# Antibody contacts on a UbiC transcription regulator-associated domain

The target is a UbiC transcription regulator-associated domain-containing protein from Actinomycetes, possibly a single domain of it. The binding site spans several strands, a short helix and neighboring loops.

Target sequence: MLRVTRVRLVEAEPIAIERLELPAALMPGLRPADMETGNFYQLLRERHDIHVAEATQTLEPSVTDPEQADLLDVPPYFPIMCVERTTQDTAGRTIEHARSVYRGDRYRITSKLHFDHTSG

Starting antibody Fv: VH: EVQLVESGGGLVQPGGSLRLSCVASGFTVRSPGTNWVRQAPGKGLEWLSYITWFDGSTYYADSVKGRFTISRDNAKNSMYLQMNSLRAEDTAVYYCVRLNPPVPSLGSPTVDMSWGQGTLVTVSS VL: DIVMTQSPLSLPVTPGEPASISCRSSQSLYKKGANYIDWYLQKPGQSPQLLIYLASNRASGVPDRFSGSGSGTDFTLKISRVEAEDVGVYYCMQLKDGHTFGQGTRLEIK

The predicted pose of the binder on its target:
Amino acid sequence: MLRVTRVRLVEAEPIAIERLELPAALMPGLRPADMETGNFYQLLRERHDIHVAEATQTLEPSVTDPEQADLLDVPPYFPIMCVERTTQDTAGRTIEHARSVYRGDRYRITSKLHFDHTSG
Amino acid sequence: EVQLVESGGGLVQPGGSLRLSCVASGFTVRSPGTNWVRQAPGKGLEWLSYITWFDGSTYYADSVKGRFTISRDNAKNSMYLQMNSLRAEDTAVYYCVRLNPPVPSLGSPTVDMSWGQGTLVTVSS
Amino acid sequence: DIVMTQSPLSLPVTPGEPASISCRSSQSLYKKGANYIDWYLQKPGQSPQLLIYLASNRASGVPDRFSGSGSGTDFTLKISRVEAEDVGVYYCMQLKDGHTFGQGTRLEIK
Repeated sequence: MLRVTRVRLVEAEPIAIERLELPAALMPGLRPADMETGNFYQLLRERHDIHVAEATQTLEPSVTDPEQADLLDVPPYFPIMCVERTTQDTAGRTIEHARSVYRGDRYRITSKLHFDHTSG
Repeated sequence: EVQLVESGGGLVQPGGSLRLSCVASGFTVRSPGTNWVRQAPGKGLEWLSYITWFDGSTYYADSVKGRFTISRDNAKNSMYLQMNSLRAEDTAVYYCVRLNPPVPSLGSPTVDMSWGQGTLVTVSS
Repeated sequence: DIVMTQSPLSLPVTPGEPASISCRSSQSLYKKGANYIDWYLQKPGQSPQLLIYLASNRASGVPDRFSGSGSGTDFTLKISRVEAEDVGVYYCMQLKDGHTFGQGTRLEIK
């Protein structure tokens, strides 16, 4: 199991803390730096023949604990959004479990939804 | 409404061990963390330990570091305090404490905390 | 270690009158735009409850007759009109470096 914790910055300001857990046995040779490109799922498809099928994401409001407050440069009890995501491939294997917290004043979630009208 | 129930207190000899439990219910959102706080008879409050939801990080007051271990089981909504090498000065009521984030739709527009009823630990020969 | 010193330790009050409790820290509690101090009340025979967080914010369900103020090392909890249900022991707690309670202030009706 590969585990990565990182602090996301926008214009030198911390806005999120992310913790990722990945099954290293399905992704031999994967390093934390490989996930910094923004093309992680494409890398999984091209390098490991892993095809993402679906993800379940939960979002919950909360407040910072003292350590999160320090990392995000805000006080304790500061509003945050907690996001938890589990992603499966086309074989039904879990390929990513991610847990993130975002500053409540520095995030926006936009979703584009598609409705399939064809019998496939 | 959030409820916390402690259990596991009792009489124990110096040098002994005891494990306290705290079960939480009645919440709709998770807490960023939970704490143990104790109060010796007729005395003030002493913060002891904290465990975070995010990654299970733990923190301890110097008075108990190395002797007490906080842990949790998220599937059971439970938190534990393993107390080893108990001393007479550990005699106290032990409270579990949960930080509750705001839930405005349920009449909780700001932060509050839920405290259990407390469980008495007596360390005596 | 940050030491929290409360005064007075005992506070007899007449119902309907204001009350004021002071808390002083051995170091500044100011950090990142906030003062890292909470206030708790323990009523007789009950578990403690949070009243004020980060110096001046009322916790959910706390009546607006309770207010907190102060900055740096000097903080005050005020009750604008004391009611019989307000009796108990009031604690301040710093959360800037670990967690440390003051020794408590017993508020009683005289």

All structures and binding effects described here come from computational prediction, with no laboratory measurement behind them. Numbering is sequential along each chain. Antibody residues carry VH or VL, and unprefixed residues belong to the target. Each step mutates the best design so far and is compared with it.

## The strand face and the VH loops

Step 1 combines VH R30E and VH P32S in CDR-H1. The arginine forms salt bridges with E60 and E84, while the proline only grazes S62, V63 and D65. The pair underperforms in silico. The glutamate loses those bridges and sits near E84, suggesting charge repulsion, although the serine may share the cost.

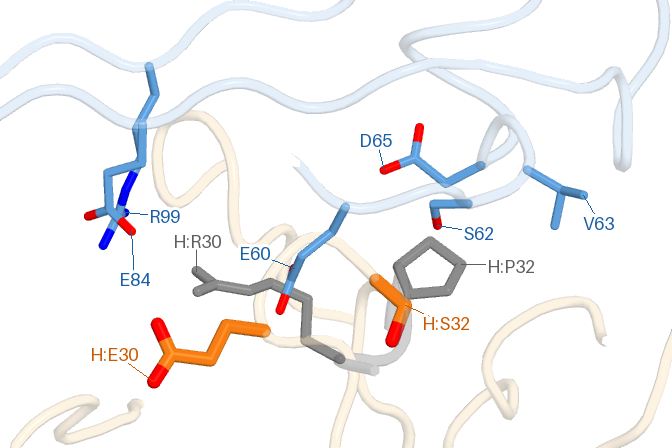
VH R30E and VH P32S near E60, S62 and E84, with old side chains gray, new ones orange and target residues blue. These views use one predicted model apiece and draw its polar contacts as dashes; the text follows the consensus of the predictions, so the two can differ.

Step 2 makes VH W53Y and VH S57R in CDR-H2, where the tryptophan packs against C82 and R99 and the serine brushes E67. The modelled interaction is essentially unchanged, and neither mutation is kept. The tyrosine gives up that packing, while the arginine bridges to D65 and E67 but approaches the positive R19. Gains and losses may cancel.

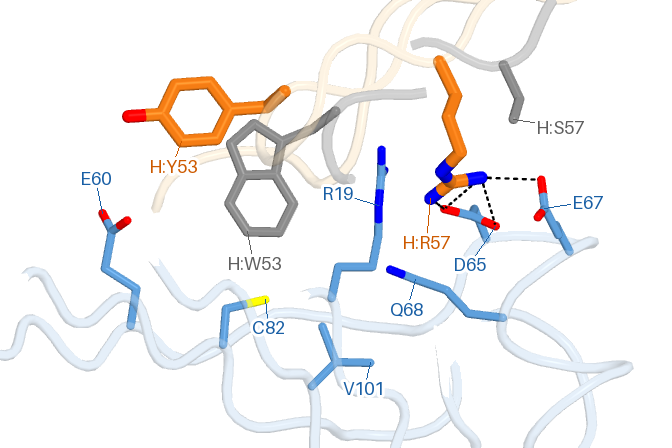
VH W53Y and VH S57R with R19, D65, E67 and C82.

Step 3 pairs VH R30N, at the arginine bridging E60 and E84, with VH P102L, at a CDR-H3 proline skimming V63. The calculation disfavors the result. The asparagine hydrogen-bonds to E60 through its own backbone, and the leucine finds no stable contact. A neutral residue avoids repulsion but cannot form salt bridges, which may explain the decline.

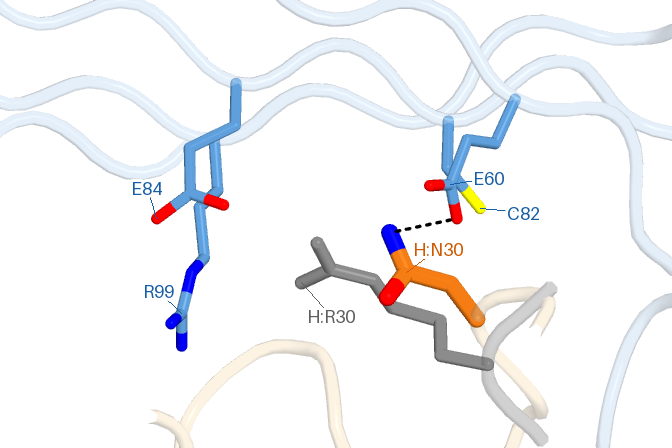
VH R30N beside E60 and E84.

## The P75–Y77 stretch and the helix

Step 4 introduces VH L99I and VL Y53W. The CDR-H3 leucine packs against V63 and Y77, and the framework tyrosine also meets Y77. The variant performs about equally in silico and is not retained. Both replacements preserve these contacts, suggesting tolerance for similar side chains.

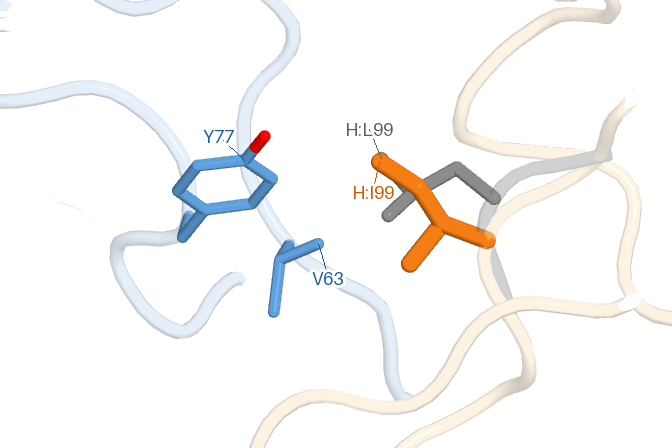
VH L99I with V63 and Y77.

Step 5 makes VL A34V and VL Y36D in CDR-L1. The alanine rests on P75, and the tyrosine covers P75 and P76. The modelled interaction gets weaker. The valine still meets P75, but the aspartate reaches only P76. A short, charged side chain is probably a poor substitute for an aromatic face against proline rings.

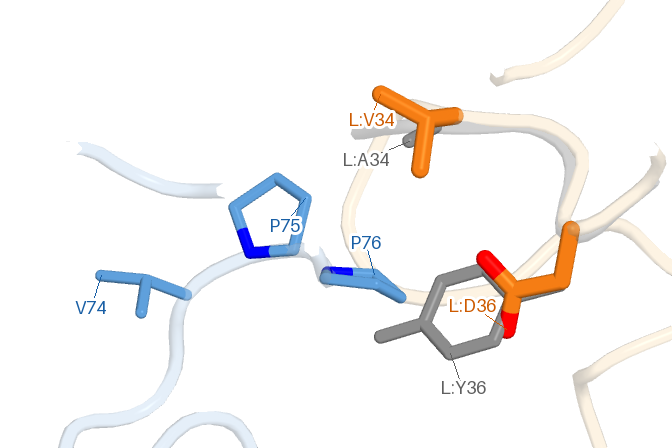
VL A34V and VL Y36D beside P75 and P76.

Step 6 combines VH L99Y with VL Y36D, replacing the leucine on V63 and Y77 and the tyrosine on the two prolines. This design underperforms by a wide margin in silico. No reliable binding arrangement emerges, so new contacts cannot be read. Since VL Y36D appeared in the milder decline of step 5, crowding by the new VH tyrosine is a plausible added cost.

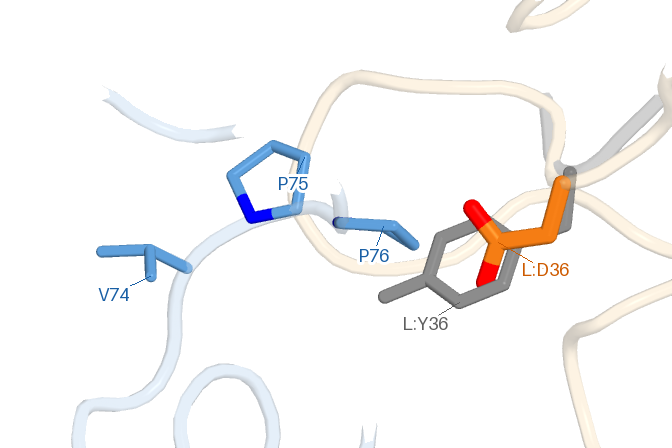
VL Y36D with V74, P75 and P76.

Step 7 makes VH Y50F and VH S57T. The tyrosine lies against D65 and P66 at the start of the helix, and the serine lightly touches E67. Together they are disfavored by the calculation. The phenylalanine keeps D65 but loses P66, while the threonine remains peripheral. The missing hydroxyl may matter on this acidic surface, though it is not tested alone.

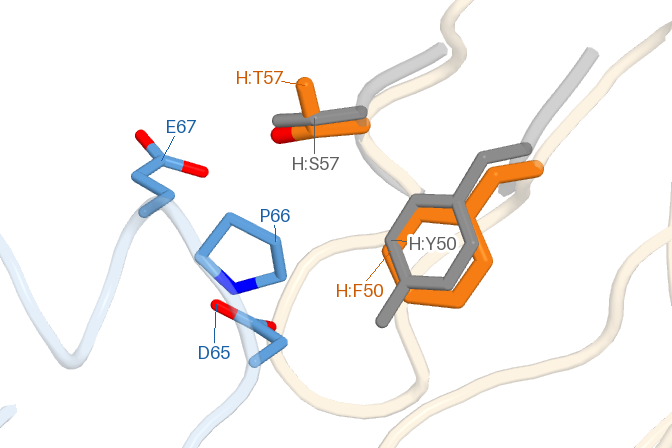
VH Y50F and VH S57T near D65, P66 and E67.

## The CDR-H1 and CDR-L1 sides of the site

Step 8 introduces VH K29 in place of valine (VH V29K), along with VL K32N. The valine grazes E60 and P61, and the VL lysine forms a salt bridge with D73. The variant outperforms in silico and becomes the best design so far, so both mutations carry forward.

The asparagine packs along D73, V74 and P75 and hydrogen-bonds to the V74 backbone. The new VH lysine only brushes E60, while VH P32 now packs against V63. A close fit to the target loop may be worth more than an exposed salt bridge, but the two mutations' contributions cannot be separated.

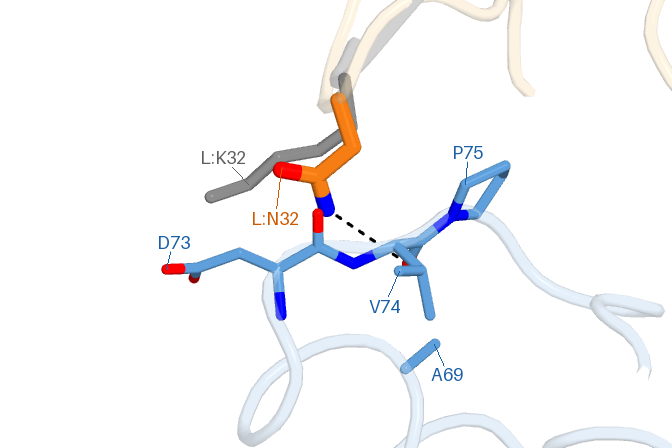
VL K32N alongside D73, V74 and P75.

Step 9 makes VH P32S and VH L99A. Both original residues contact V63, and the leucine also meets Y77. The modelled interaction weakens. The serine has no lasting contact and the alanine scarcely reaches V63, so smaller side chains probably leave this hydrophobic patch underfilled.

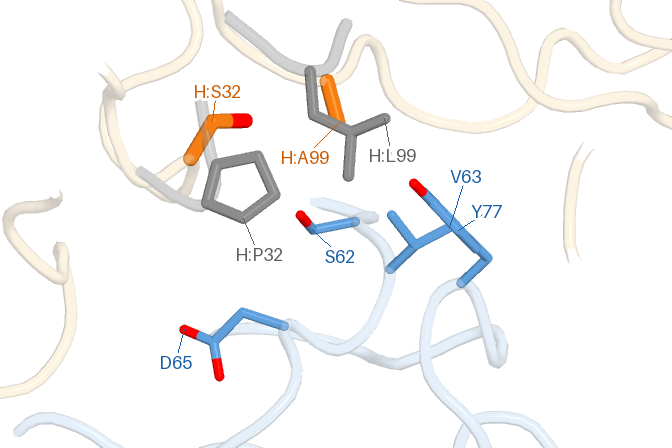
VH P32S and VH L99A near V63 and Y77.

Step 10 pairs VH L99P with VL Y36D, again replacing the residues that cover V63, Y77 and the two prolines. The calculation disfavors this combination. The new proline only grazes Y77, the aspartate meets only P76, and VL N32 loses P75. Reduced nonpolar packing is the likely cause.

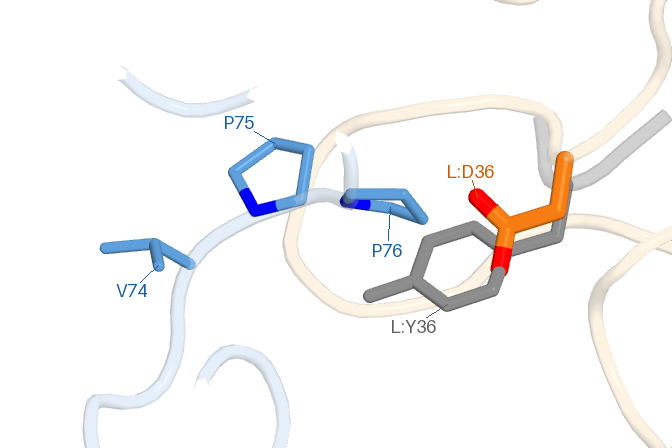
VL Y36D next to V74, P75 and P76.

## Aromatic contacts and their neighbors

Step 11 makes VH W53F and VL D38E. The tryptophan packs against C82 and R99, with a hydrogen bond from its backbone to R99, and the aspartate hydrogen-bonds to Y77. The design underperforms in silico. The glutamate preserves the Y77 bond, but the phenylalanine makes no persistent contact. This points toward the smaller ring, whose cost VH S57R may have offset when tyrosine was tried in step 2.

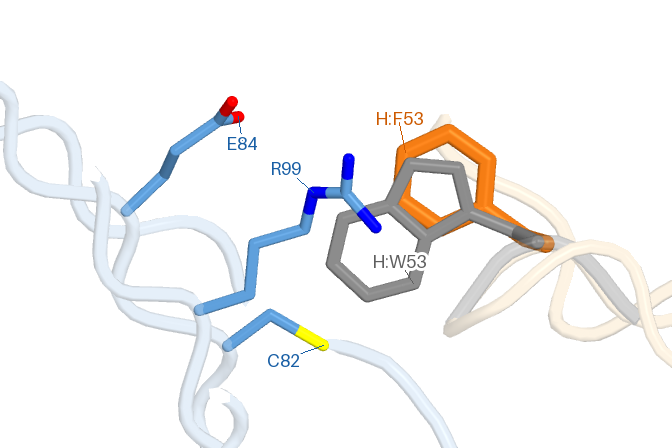
VH W53F with C82, E84 and R99.

Step 12 combines VL N32M and VL A34L. The asparagine follows D73 through P75 and binds the V74 backbone, while the alanine sits on P75. The modelled interaction becomes much weaker, and the antibody has no dependable placement. Methionine cannot reproduce the amide's hydrogen bond and leucine adds bulk, but these explanations remain tentative without a structure to inspect.

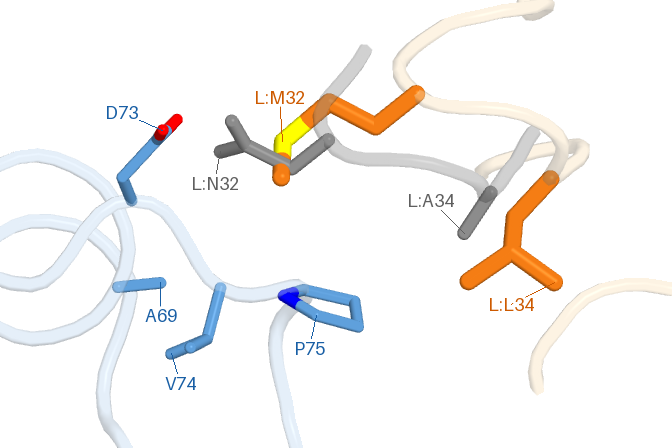
VL N32M and VL A34L with D73, V74 and P75.

Step 13 makes VH K29F and VH W53K, replacing the lysine that brushes E60 and the tryptophan on C82 and R99. The pair is disfavored by the calculation. The phenylalanine packs against E60, but the new lysine only skims S62, D65 and C82. Like the other replacements at this position, it does not reproduce the packing of the broad indole ring, a likely loss.

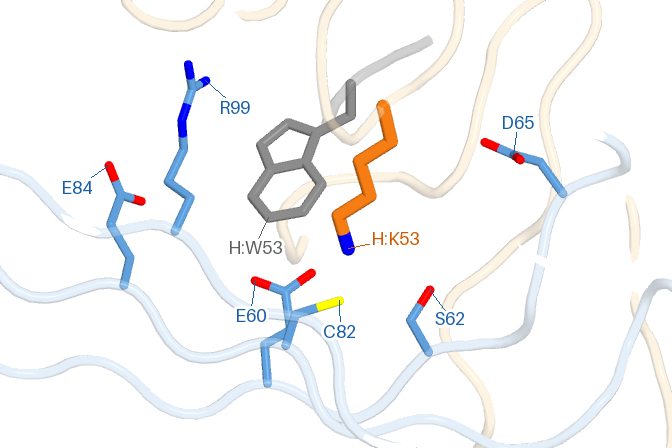
VH W53K among S62, D65, C82 and R99.

Step 14 introduces VH K29P and VL Y36F. The lysine is a light contact for E60, and the tyrosine covers P75 and P76. This variant underperforms in silico. Both replacements keep those contacts, although VL N32 loses P75. The contacts offer little explanation, and either the proline's backbone constraint or the missing hydroxyl could contribute.

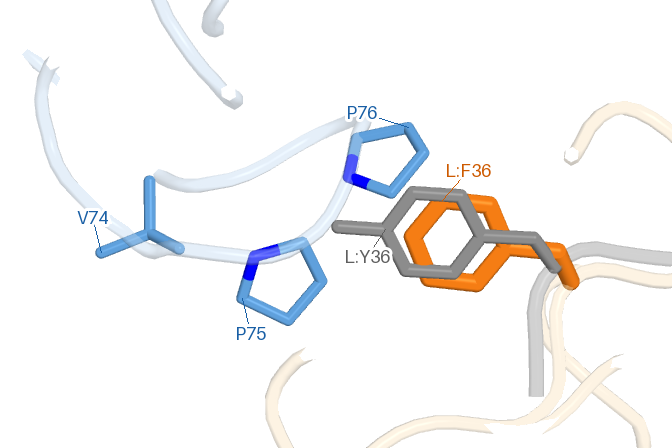
VL Y36F beside P75 and P76.

Step 15 makes VH R30Y and VL A34F. The arginine bridges to E84 and bonds to E60 through its backbone, and the alanine contacts P75. The calculation strongly disfavors the pair. The tyrosine packs against T58, E60 and E84 and hydrogen-bonds to E84, but the salt bridge is gone. The phenylalanine meets P75, while nearby VL N32 loses D73 and its bond to V74. Lost charge pairing and crowding of CDR-L1 may both contribute.

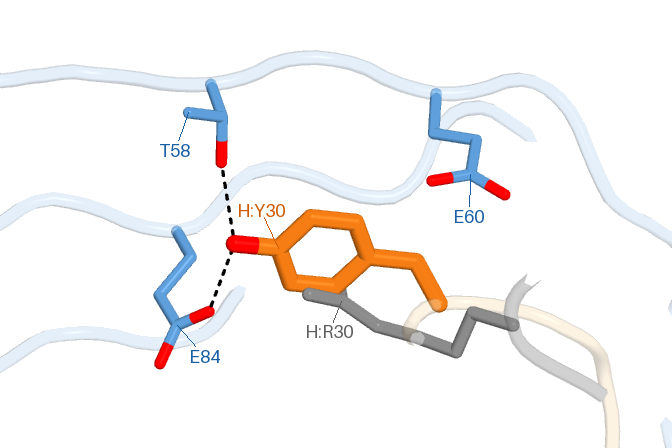
VH R30Y with T58, E60 and E84.

## The helix edge and CDR-H3

Step 16 combines VH G33L in CDR-H1 with VH P109L in CDR-H3. Neither original residue makes a stable target contact. The modelled interaction gets stronger, and both mutations are kept.

VH L33 packs against P66, whereas VH L109 remains out of contact. VH K29 now packs on E60 and hydrogen-bonds to the P61 backbone. VH P101 gains V63 as VH P32 and VH P102 lose it, and VH W53 loses C82. Covering P66 with a nonpolar side chain is a plausible benefit, though an indirect effect of VH P109L on loop shape is also possible.

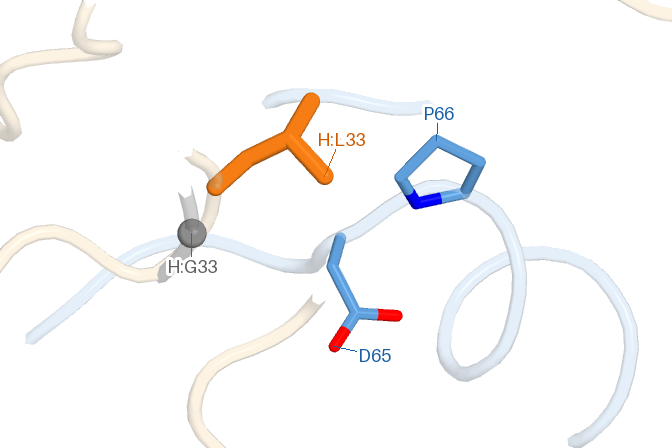
VH G33L beside D65 and P66.

## The complete interface

The best design overall carries VH V29K, VH G33L, VH P109L and VL K32N. It outperforms the starting antibody by a large margin in silico, and its interface is predicted with confidence.

Final design: VH: EVQLVESGGGLVQPGGSLRLSCVASGFTKRSPLTNWVRQAPGKGLEWLSYITWFDGSTYYADSVKGRFTISRDNAKNSMYLQMNSLRAEDTAVYYCVRLNPPVPSLGSLTVDMSWGQGTLVTVSS VL: DIVMTQSPLSLPVTPGEPASISCRSSQSLYKNGANYIDWYLQKPGQSPQLLIYLASNRASGVPDRFSGSGSGTDFTLKISRVEAEDVGVYYCMQLKDGHTFGQGTRLEIK

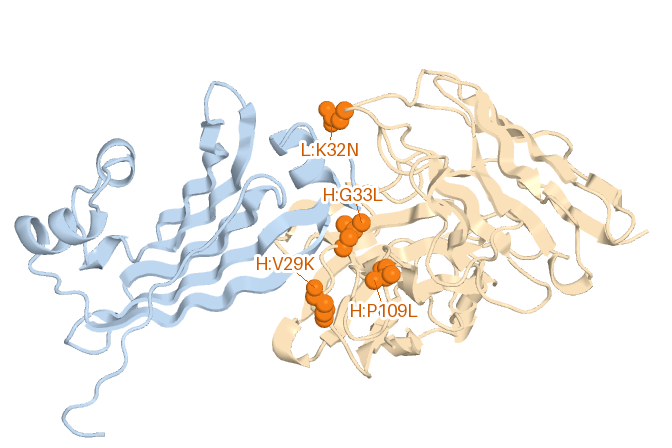
The final complex, with the target pale blue, the antibody pale orange and side chains that differ from the start as orange spheres.

The predictions favor positive charge facing E60 and E84, supplied by VH R30 with VH K29 nearby. On the strand face, they favor the large ring of VH W53 against R99. VH F54, never mutated, covers I17, R19 and R99 through V101. At the helix, the preferred design places VH L33 and VH Y50 on P66, with the tyrosine hydrogen-bonding to E67.

V63 and Y77 appear to suit a medium aliphatic side chain at VH 99, either leucine or isoleucine, with VL D38 providing a hydrogen bond to Y77. Along D73 through P76, the calculations favor a compact hydrogen-bonding residue at VL 32, a small residue at VL 34 and tyrosine at VL 36.

The predictions argue against removing the positive charge at VH 30, shrinking VH 53, departing far from leucine's shape at VH 99, adding bulk at VL 34 or placing aspartate against the prolines. Because every mutation was tried in a pair, these preferences for individual positions remain inferences.